# Reading an Interface One Edit at a Time: A Nanobody Against a Type 50 Polymorphic Toxin Domain

The most distinctive residue of this site is a lysine on a target strand. Most of the charged side chains around it are acidic, yet this one is basic, and the binder meets it with an aspartate. The target is a polymorphic toxin type 50 domain-containing protein from Bacillota, and the sequence shown may be only one domain of it. The binder is a nanobody, a single antibody domain that usually contacts its target through three loops, CDR1, CDR2 and CDR3.

Both the structures and the verdicts below were computed from modelled complexes; nothing was measured.

Target sequence: MLTGDADKLLDEFAATGTKVSEYKERVDFGQCIGKFYNIKTGLYEETTMGMITYGKNGAHIIPSNPNVY

Starting nanobody: QVKLQESGGGLVQPGGSLRLSCASSVPLSSIRLYGWYRQAPGKQRELVAGINSYGRTNYADSVKGRFTISRDDAKNTVFLQMNSLTTEDTAVYYCNARDVEYGRLVDYWGQGTQVTVSS

Here is the predicted structure of the unmutated complex.
Amino acid sequence: MLTGDADKLLDEFAATGTKVSEYKERVDFGQCIGKFYNIKTGLYEETTMGMITYGKNGAHIIPSNPNVY
Amino acid sequence: QVKLQESGGGLVQPGGSLRLSCASSVPLSSIRLYGWYRQAPGKQRELVAGINSYGRTNYADSVKGRFTISRDDAKNTVFLQMNSLTTEDTAVYYCNARDVEYGRLVDYWGQGTQVTVSS
Repeated sequence: MLTGDADKLLDEFAATGTKVSEYKERVDFGQCIGKFYNIKTGLYEETTMGMITYGKNGAHIIPSNPNVY
Repeated sequence: QVKLQESGGGLVQPGGSLRLSCASSVPLSSIRLYGWYRQAPGKQRELVAGINSYGRTNYADSVKGRFTISRDDAKNTVFLQMNSLTTEDTAVYYCNARDVEYGRLVDYWGQGTQVTVSS
């Protein structure tokens, strides 16, 4: 659940993360970008980590678990 | 395409310094991220440092405080200043440019420059 300005985050951080595939990268944005659902705790928790996914309709940011990857 | 040419590698004693340069065939501002990677014999290529078009930098833990990445947009050149070198820094160092092209992450690589730290 992204809470930041996605266009501004993408402008600064796109292509700067750890490449997962040619269509995905894992990025530490260094600031809280929203919450992820932690299946181990059953809670939505704040994170600075996100997955950027790329496709023909542009890029998307999904806040992700900081303790995985 | 983006062409990258490294220079400045060589032989240096432990505790010494080297400065690597990477000339880019395109303006630095046209690429989202420039970086330096290294690969030692028997090891996987690893990120050393990166710098984006906003000047934000990131470093591998093993080089923090010793290495500094910088860029000179007027010269289309990215630099890696390497201080307090140890034998563990011996590797081929590669310049990298990364961007998003046609909905994909794309990497361009230089040919590499050898850095050897030996007494």

Residues are numbered sequentially along each chain, not by an antibody scheme. The lysine is the target's Lys19, and the binder's Asp107, in CDR3, forms a salt bridge with it. Nearby in CDR3, the binder's Leu105 packs against the target's Ala15, Lys19, Glu22, Glu25 and Tyr54, and its backbone hydrogen-bonds with that of Glu22. CDR1 and CDR2 cover the other side of the site: the helix residues Asp11, Glu12 and Phe13, and the loop residues Ala14, Ala15 and Thr16. Each candidate below carries one edit and is compared with the parent, the best design so far. An edit joins the parent only if it scores above it.

## R32K

The first candidate carried R32K in CDR1, and its predicted affinity was essentially unchanged, so the parent kept Arg32. The arginine hydrogen-bonded to the backbone of the target's Asp11 and packed on Ala14 and Ala15. Lysine kept the hydrogen bond and the Ala15 contact but lost Ala14. Both side chains are long and positively charged, which probably explains why the swap was neutral.

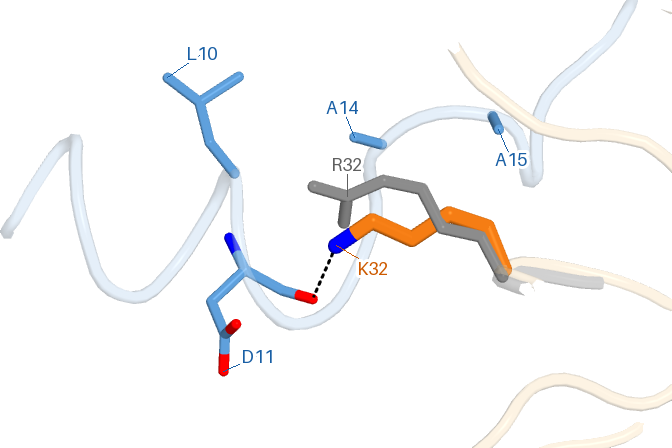
R32K in close-up, with the old side chain gray, the new one orange, and the target's Leu10, Asp11, Ala14 and Ala15 blue. In every panel, a dashed line is a polar contact in that particular model; the text follows the consensus of the predictions, so the two can differ.

## L33F

Next came L33F, also in CDR1, and it outperformed the parent in silico. Leu33 had packed only on the target's Thr16, whereas Phe33 packed on both Thr16 and Ala15. A larger, aromatic side chain offers more nonpolar surface, a likely reason for the gain. The edit was carried forward, and the parent now had Phe33.

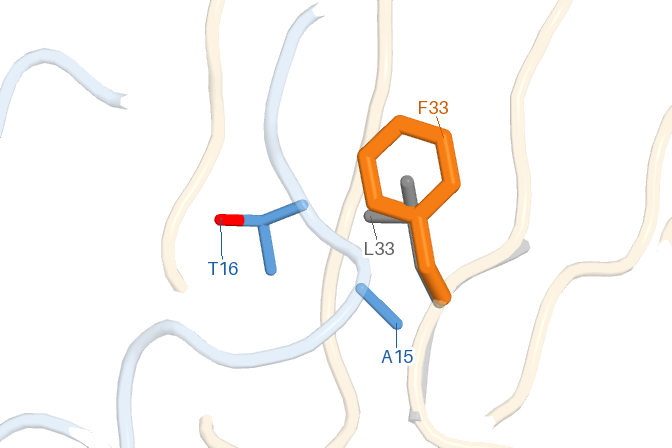
L33F beside the target's Ala15 and Thr16.

## L105D

L105D, in CDR3, was predicted to be strongly harmful, and the parent kept Leu105. The leucine had the widest set of packing contacts in the binder, touching five target residues. With aspartate the model gave no pose reliable enough to compare contacts. A plausible reason is charge: the edit puts an acid where a nonpolar side chain had packed, close to the target's Glu22 and Glu25.

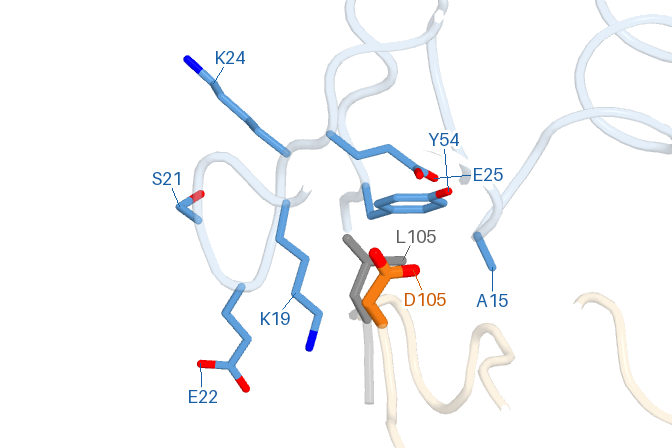
L105D among the target's Ala15, Lys19, Ser21, Glu22, Lys24, Glu25 and Tyr54.

## V100F

For V100F, again in CDR3, predicted affinity decreased sharply, and the edit was dropped. Val100 packed on the target's Tyr54. No trustworthy placement was predicted for the phenylalanine version, so there are no new contacts to weigh against that one. Phenylalanine is nonpolar like valine but much bigger, so size is the likelier problem, though this remains a guess.

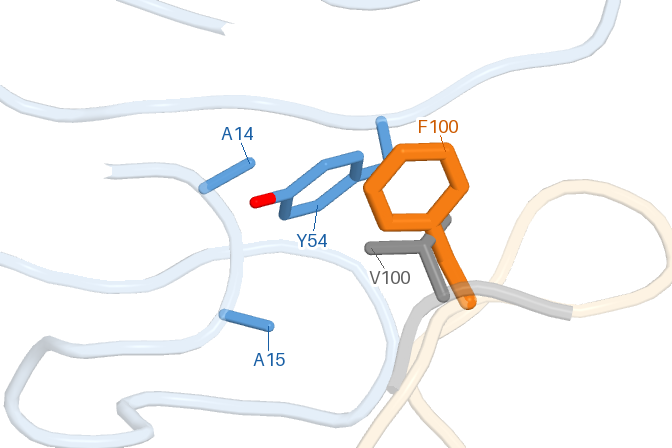
V100F near the target's Ala14, Ala15 and Tyr54.

## N52R

The candidate with N52R, in CDR2, scored below the parent, which therefore kept Asn52. The asparagine hydrogen-bonded to the backbone of the target's Glu12. Arginine retained that bond, added a salt bridge with Glu12, and packed on Glu12, Phe13 and Thr16.

Other contacts disappeared, however. The binder's Phe33 no longer packed on Ala15, and the binder's Tyr54 lost both its hydrogen bond to Asp11 and its packing there. The new charge pairing apparently did not repay those losses. A residue can improve its own contacts while its neighbors lose theirs.

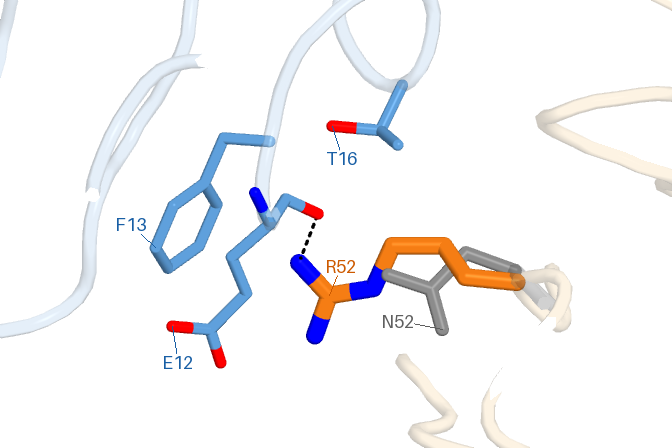
N52R with the target's Glu12, Phe13 and Thr16.

## L105Y

L105Y returned to the central CDR3 position and fell far below the parent in silico, so Leu105 stayed. The model again offered no dependable pose, which leaves the leucine's lost contacts without a clear replacement. Tyrosine is larger than leucine and carries a polar hydroxyl. Either property could be at fault, and this candidate alone cannot separate them.

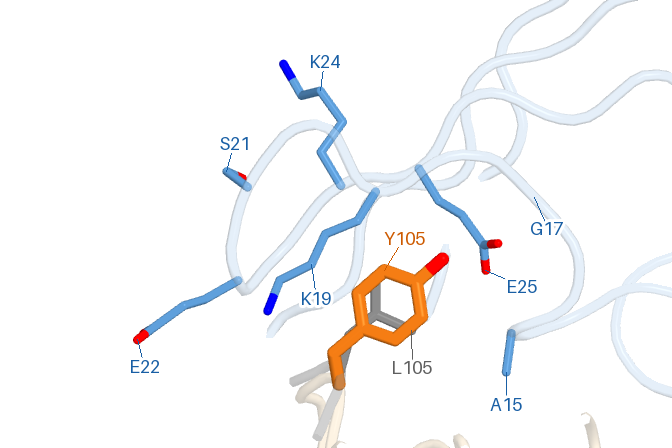
L105Y with the target's Ala15, Gly17, Lys19, Ser21, Glu22, Lys24 and Glu25.

## D107N

D107N was predicted to be severely harmful, and the parent kept Asp107. This CDR3 aspartate makes the salt bridge with the target's Lys19. Asparagine is nearly the same size but has no charge, so it cannot form a salt bridge at all. No confident arrangement was predicted for it. Because the edit changes so little else, the lost negative charge is the most likely cause.

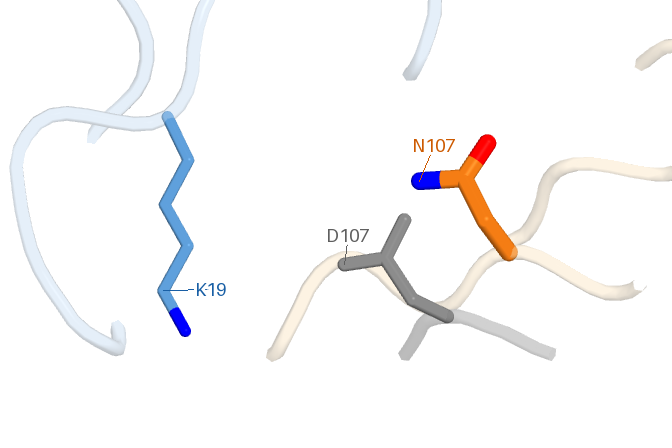
D107N facing the target's Lys19.

## N58K

With N58K, toward the end of CDR2, predicted affinity increased. Asn58 had made no steady contact with the target, while Lys58 hydrogen-bonded to the backbone of Thr16. The longer side chain probably allowed a previously idle position to reach the target. The edit was carried forward, giving a parent with Phe33 and Lys58.

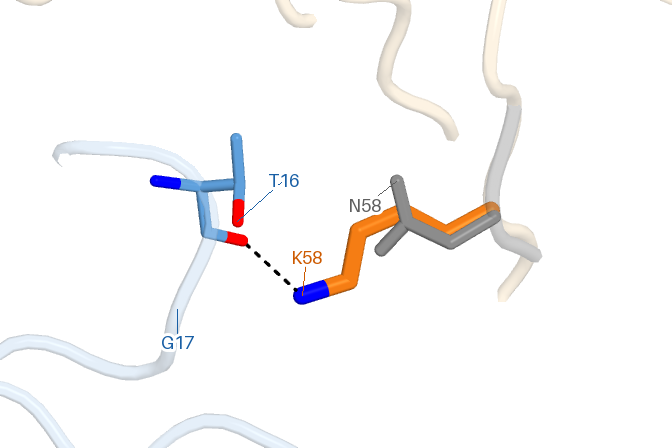
N58K near the target's Thr16 and Gly17.

## N52T

N52T was predicted to be harmless but no improvement: it scored about level with the parent, and Asn52 was retained. Threonine gave up the hydrogen bond to the backbone of the target's Glu12 and packed on Thr16 instead. Elsewhere, the binder's Arg32 gained a hydrogen bond to the backbone of Leu10, while Phe33 lost its contact with Ala15. These gains and losses seem roughly to cancel, which suggests that the asparagine's own hydrogen bond is useful but replaceable.

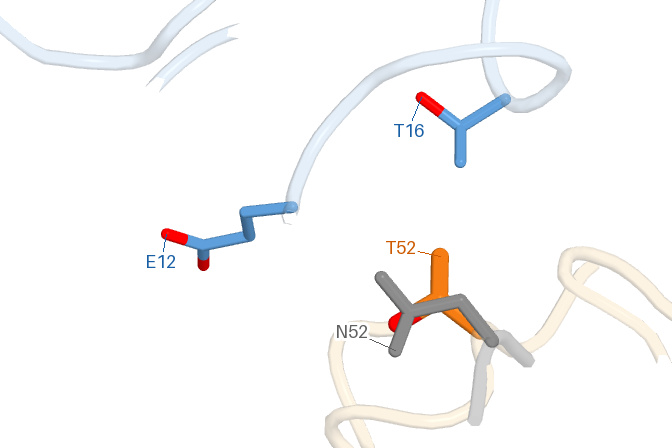
N52T with the target's Glu12 and Thr16.

## R32W

R32W, back in CDR1, underperformed the parent in silico by a wide margin and was not kept. Tryptophan still packed on the target's Ala14 and Ala15, but the hydrogen bond to the backbone of Asp11 was gone.

The change also reached other loops. The binder's Tyr54 lost its hydrogen bond to Asp11 and its packing on Glu12, and Arg104 lost its packing on Glu22. One contact was gained, a hydrogen bond from the backbone of the binder's Leu105 to Lys19. Since R32K had been neutral, the likely lesson is that this position needs a long, positively charged side chain more than extra nonpolar surface.

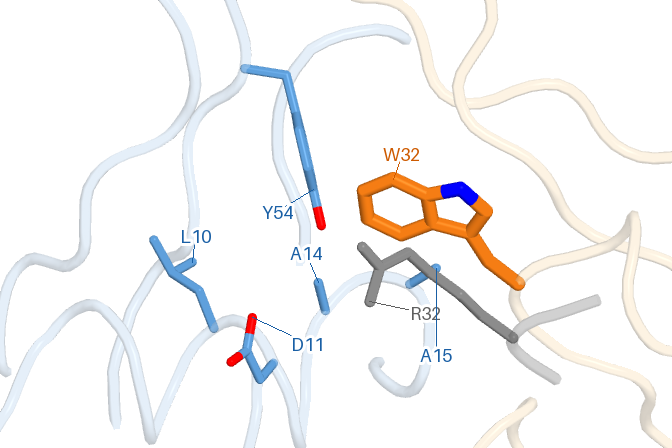
R32W with the target's Leu10, Asp11, Ala14, Ala15 and Tyr54.

## L105F

Predicted affinity dropped heavily with L105F, and the parent again kept Leu105. Here a pose was available, and it looked surprisingly intact. Phenylalanine packed on the target's Lys19, Glu22, Glu25 and Tyr54, added Lys24, and preserved the backbone hydrogen bonding with Glu22. It lost Ala15, and the binder's Arg104 stopped packing on Glu22.

Those two losses seem small beside so large a drop, so the contacts explain it only in part. Phenylalanine has no polar group, so polarity cannot be blamed this time, and its larger, flat ring is a reasonable suspect.

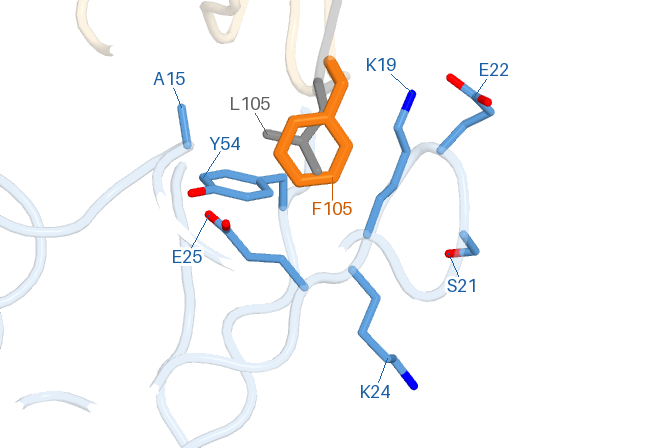
L105F among the target's Ala15, Lys19, Ser21, Glu22, Lys24, Glu25 and Tyr54.

## R56W

R56W, in CDR2, was predicted to be harmful, and Arg56 remained. In the parent this arginine formed a salt bridge with the target's Glu12 and packed on Phe13. Tryptophan kept Phe13 and added Thr16, but it has no charge to pair with Glu12. The added packing probably did not make up for the missing salt bridge.

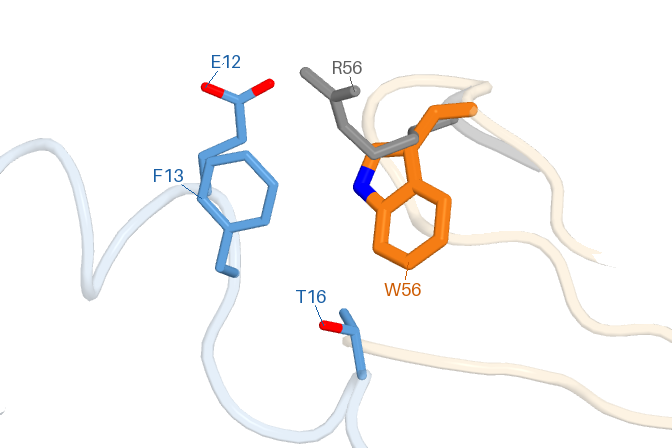
R56W with the target's Glu12, Phe13 and Thr16.

## F33I

F33I revisited the CDR1 position already changed once, and it scored below the parent, so Phe33 stayed. Isoleucine packed on the same two target residues, Ala15 and Thr16, so the list of contacts does not account for the decline. A smaller, non-aromatic side chain may simply cover them less well, which would agree with the earlier gain from leucine to phenylalanine.

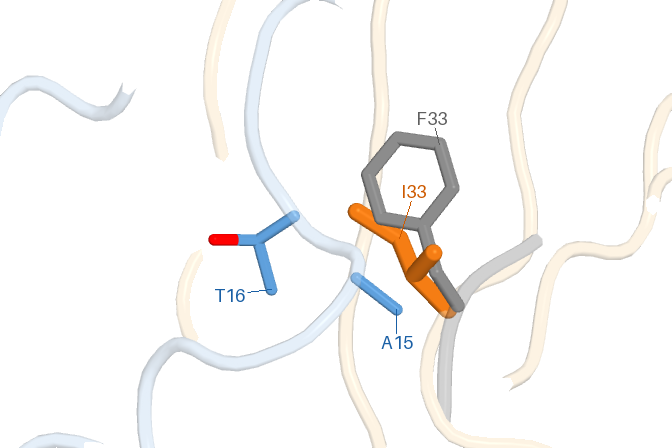
F33I beside the target's Ala15 and Thr16.

## D99S

The D99S candidate, edited in CDR3, also underperformed in silico, and Asp99 was kept. The aspartate made only marginal contact with the target's Ala15, and serine made no steady contact at all. So slight a change does not explain the result. The edit also removes a negative charge, but nothing in the modelled contacts shows why that would matter here.

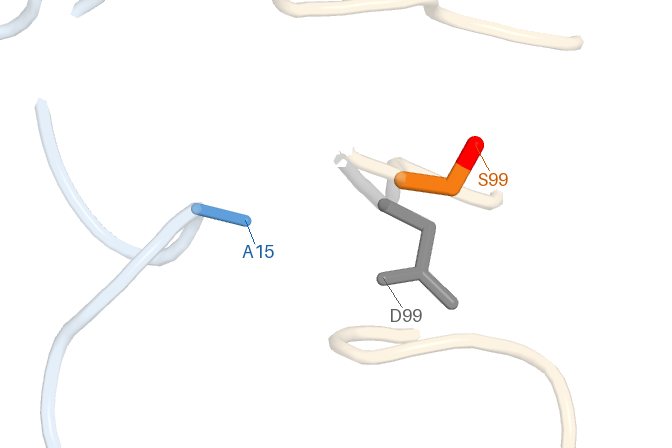
D99S near the target's Ala15.

## L105I

L105I was predicted to be harmful, though less so than the other edits tried at this position, and the parent kept Leu105. Isoleucine still packed on the target's Lys19, Glu22, Glu25 and Tyr54 and kept the backbone hydrogen bonding with Glu22, but it lost Ala15. The two side chains have the same atoms in a different branching pattern, so shape is the probable cause.

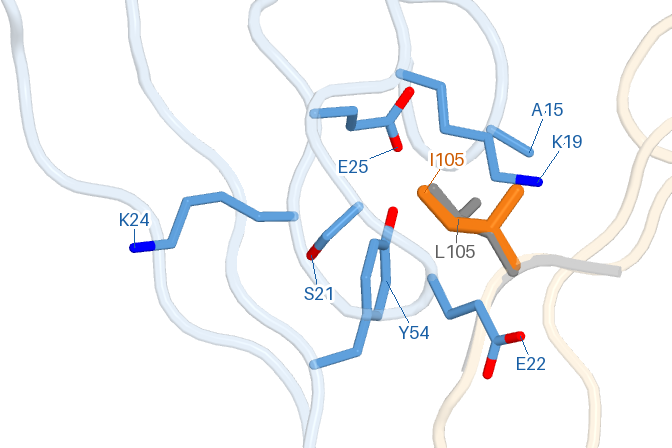
L105I among the target's Ala15, Lys19, Ser21, Glu22, Lys24, Glu25 and Tyr54.

## N52Y

N52Y brought a steep fall in predicted affinity, and Asn52 stayed in the parent. No reliable pose was found, so the fate of the hydrogen bond to the backbone of the target's Glu12 is unknown. The smaller threonine had been tolerated here, so the bulk of tyrosine's aromatic ring is a plausible obstacle.

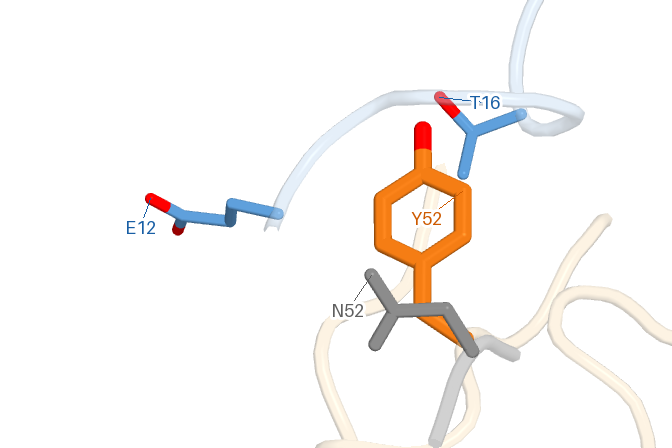
N52Y with the target's Glu12 and Thr16.

## N52R with Lys58 Present

N52R was then tested in the newer parent, which carried Lys58, and it again scored below. Arginine kept the hydrogen bond to the backbone of the target's Glu12, formed a salt bridge with Glu12, and packed on Glu12 and Thr16. As before, the binder's Phe33 lost Ala15 and its Tyr54 lost both contacts with Asp11. The same losses in a second background strengthen the inference that they outweigh the new salt bridge. Asn52 was retained.

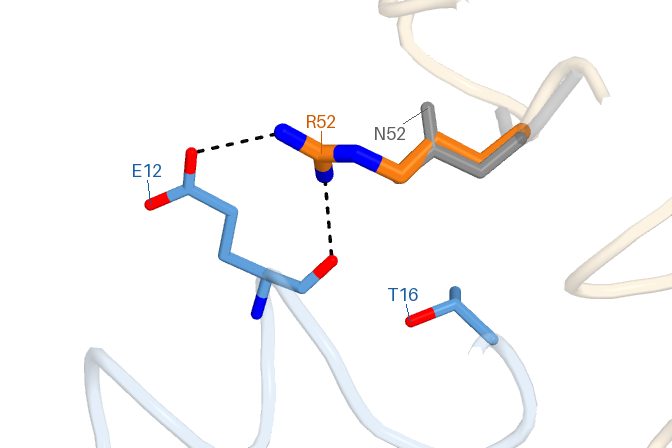
N52R, in the parent with Lys58, beside the target's Glu12 and Thr16.

## S53K

S53K, in CDR2, outperformed the parent in silico. Ser53 had made no steady contact with the target, whereas Lys53 formed a salt bridge with Asp11. A positive charge opposite an acid is a natural match, and it probably accounts for the gain. The edit was carried forward.

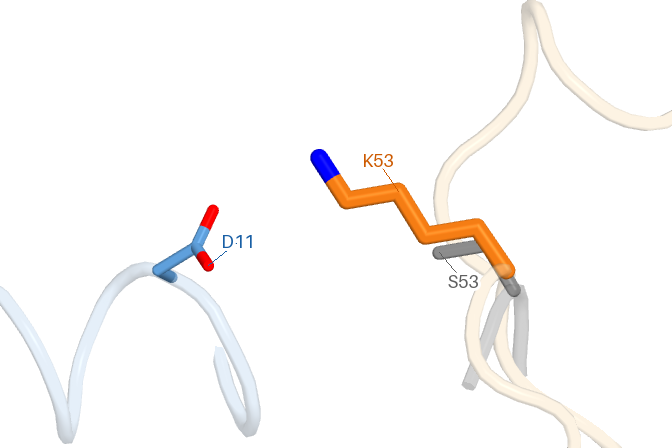
S53K facing the target's Asp11.

## The Resulting Design

The overall best design combined L33F, N58K and S53K, each of which had improved the prediction when added alone to its parent. Together they scored far above the starting nanobody, although the model's confidence in the interface was only moderate.

Final design: QVKLQESGGGLVQPGGSLRLSCASSVPLSSIRFYGWYRQAPGKQRELVAGINKYGRTKYADSVKGRFTISRDDAKNTVFLQMNSLTTEDTAVYYCNARDVEYGRLVDYWGQGTQVTVSS

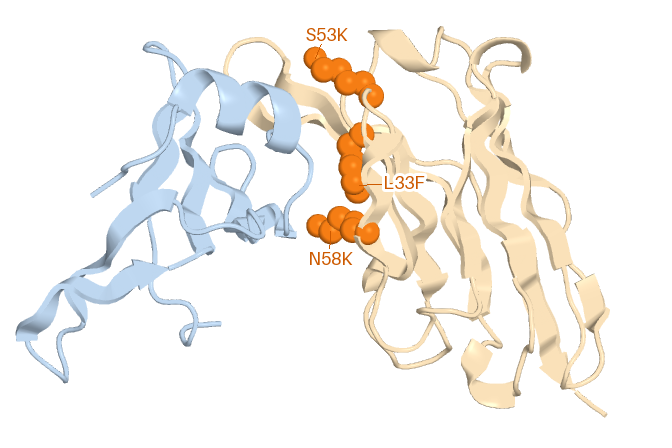
The whole final complex, with the target pale blue, the binder pale orange, and the side chains that differ from the start shown as orange spheres.

## What This Target Wants from a Binder

The predictions favor a binder that matches charge at the edges of the site and fits a nonpolar side chain closely at its center. At the center, position 105 wants leucine. Aspartate, tyrosine and phenylalanine were all strongly harmful in silico, and even isoleucine was worse, so both charge and altered shape are best avoided. Position 100, which packs on the target's Tyr54, favored valine over the much larger phenylalanine.

Lys19 wants a negative charge, supplied by Asp107; the neutral asparagine was not an adequate substitute. The acidic helix residues Asp11 and Glu12 favor positive charge, from Lys53 and Arg56 respectively. Position 32 accepted arginine or lysine but not tryptophan.

Positive charge is not welcome everywhere, however. At position 52, arginine paired with Glu12 and still scored worse, apparently at its neighbors' expense. Asparagine or threonine served equally well there, while tyrosine was strongly disfavored.

Against Ala15 and Thr16, position 33 favored phenylalanine over leucine or isoleucine, and Lys58 added a hydrogen bond to the backbone of Thr16. Asp99 is also best left alone, though its role remains unexplained. The broader lesson is that two of the three gains came from idle positions given a side chain able to reach the target, while most edits to residues already in good contact cost predicted affinity.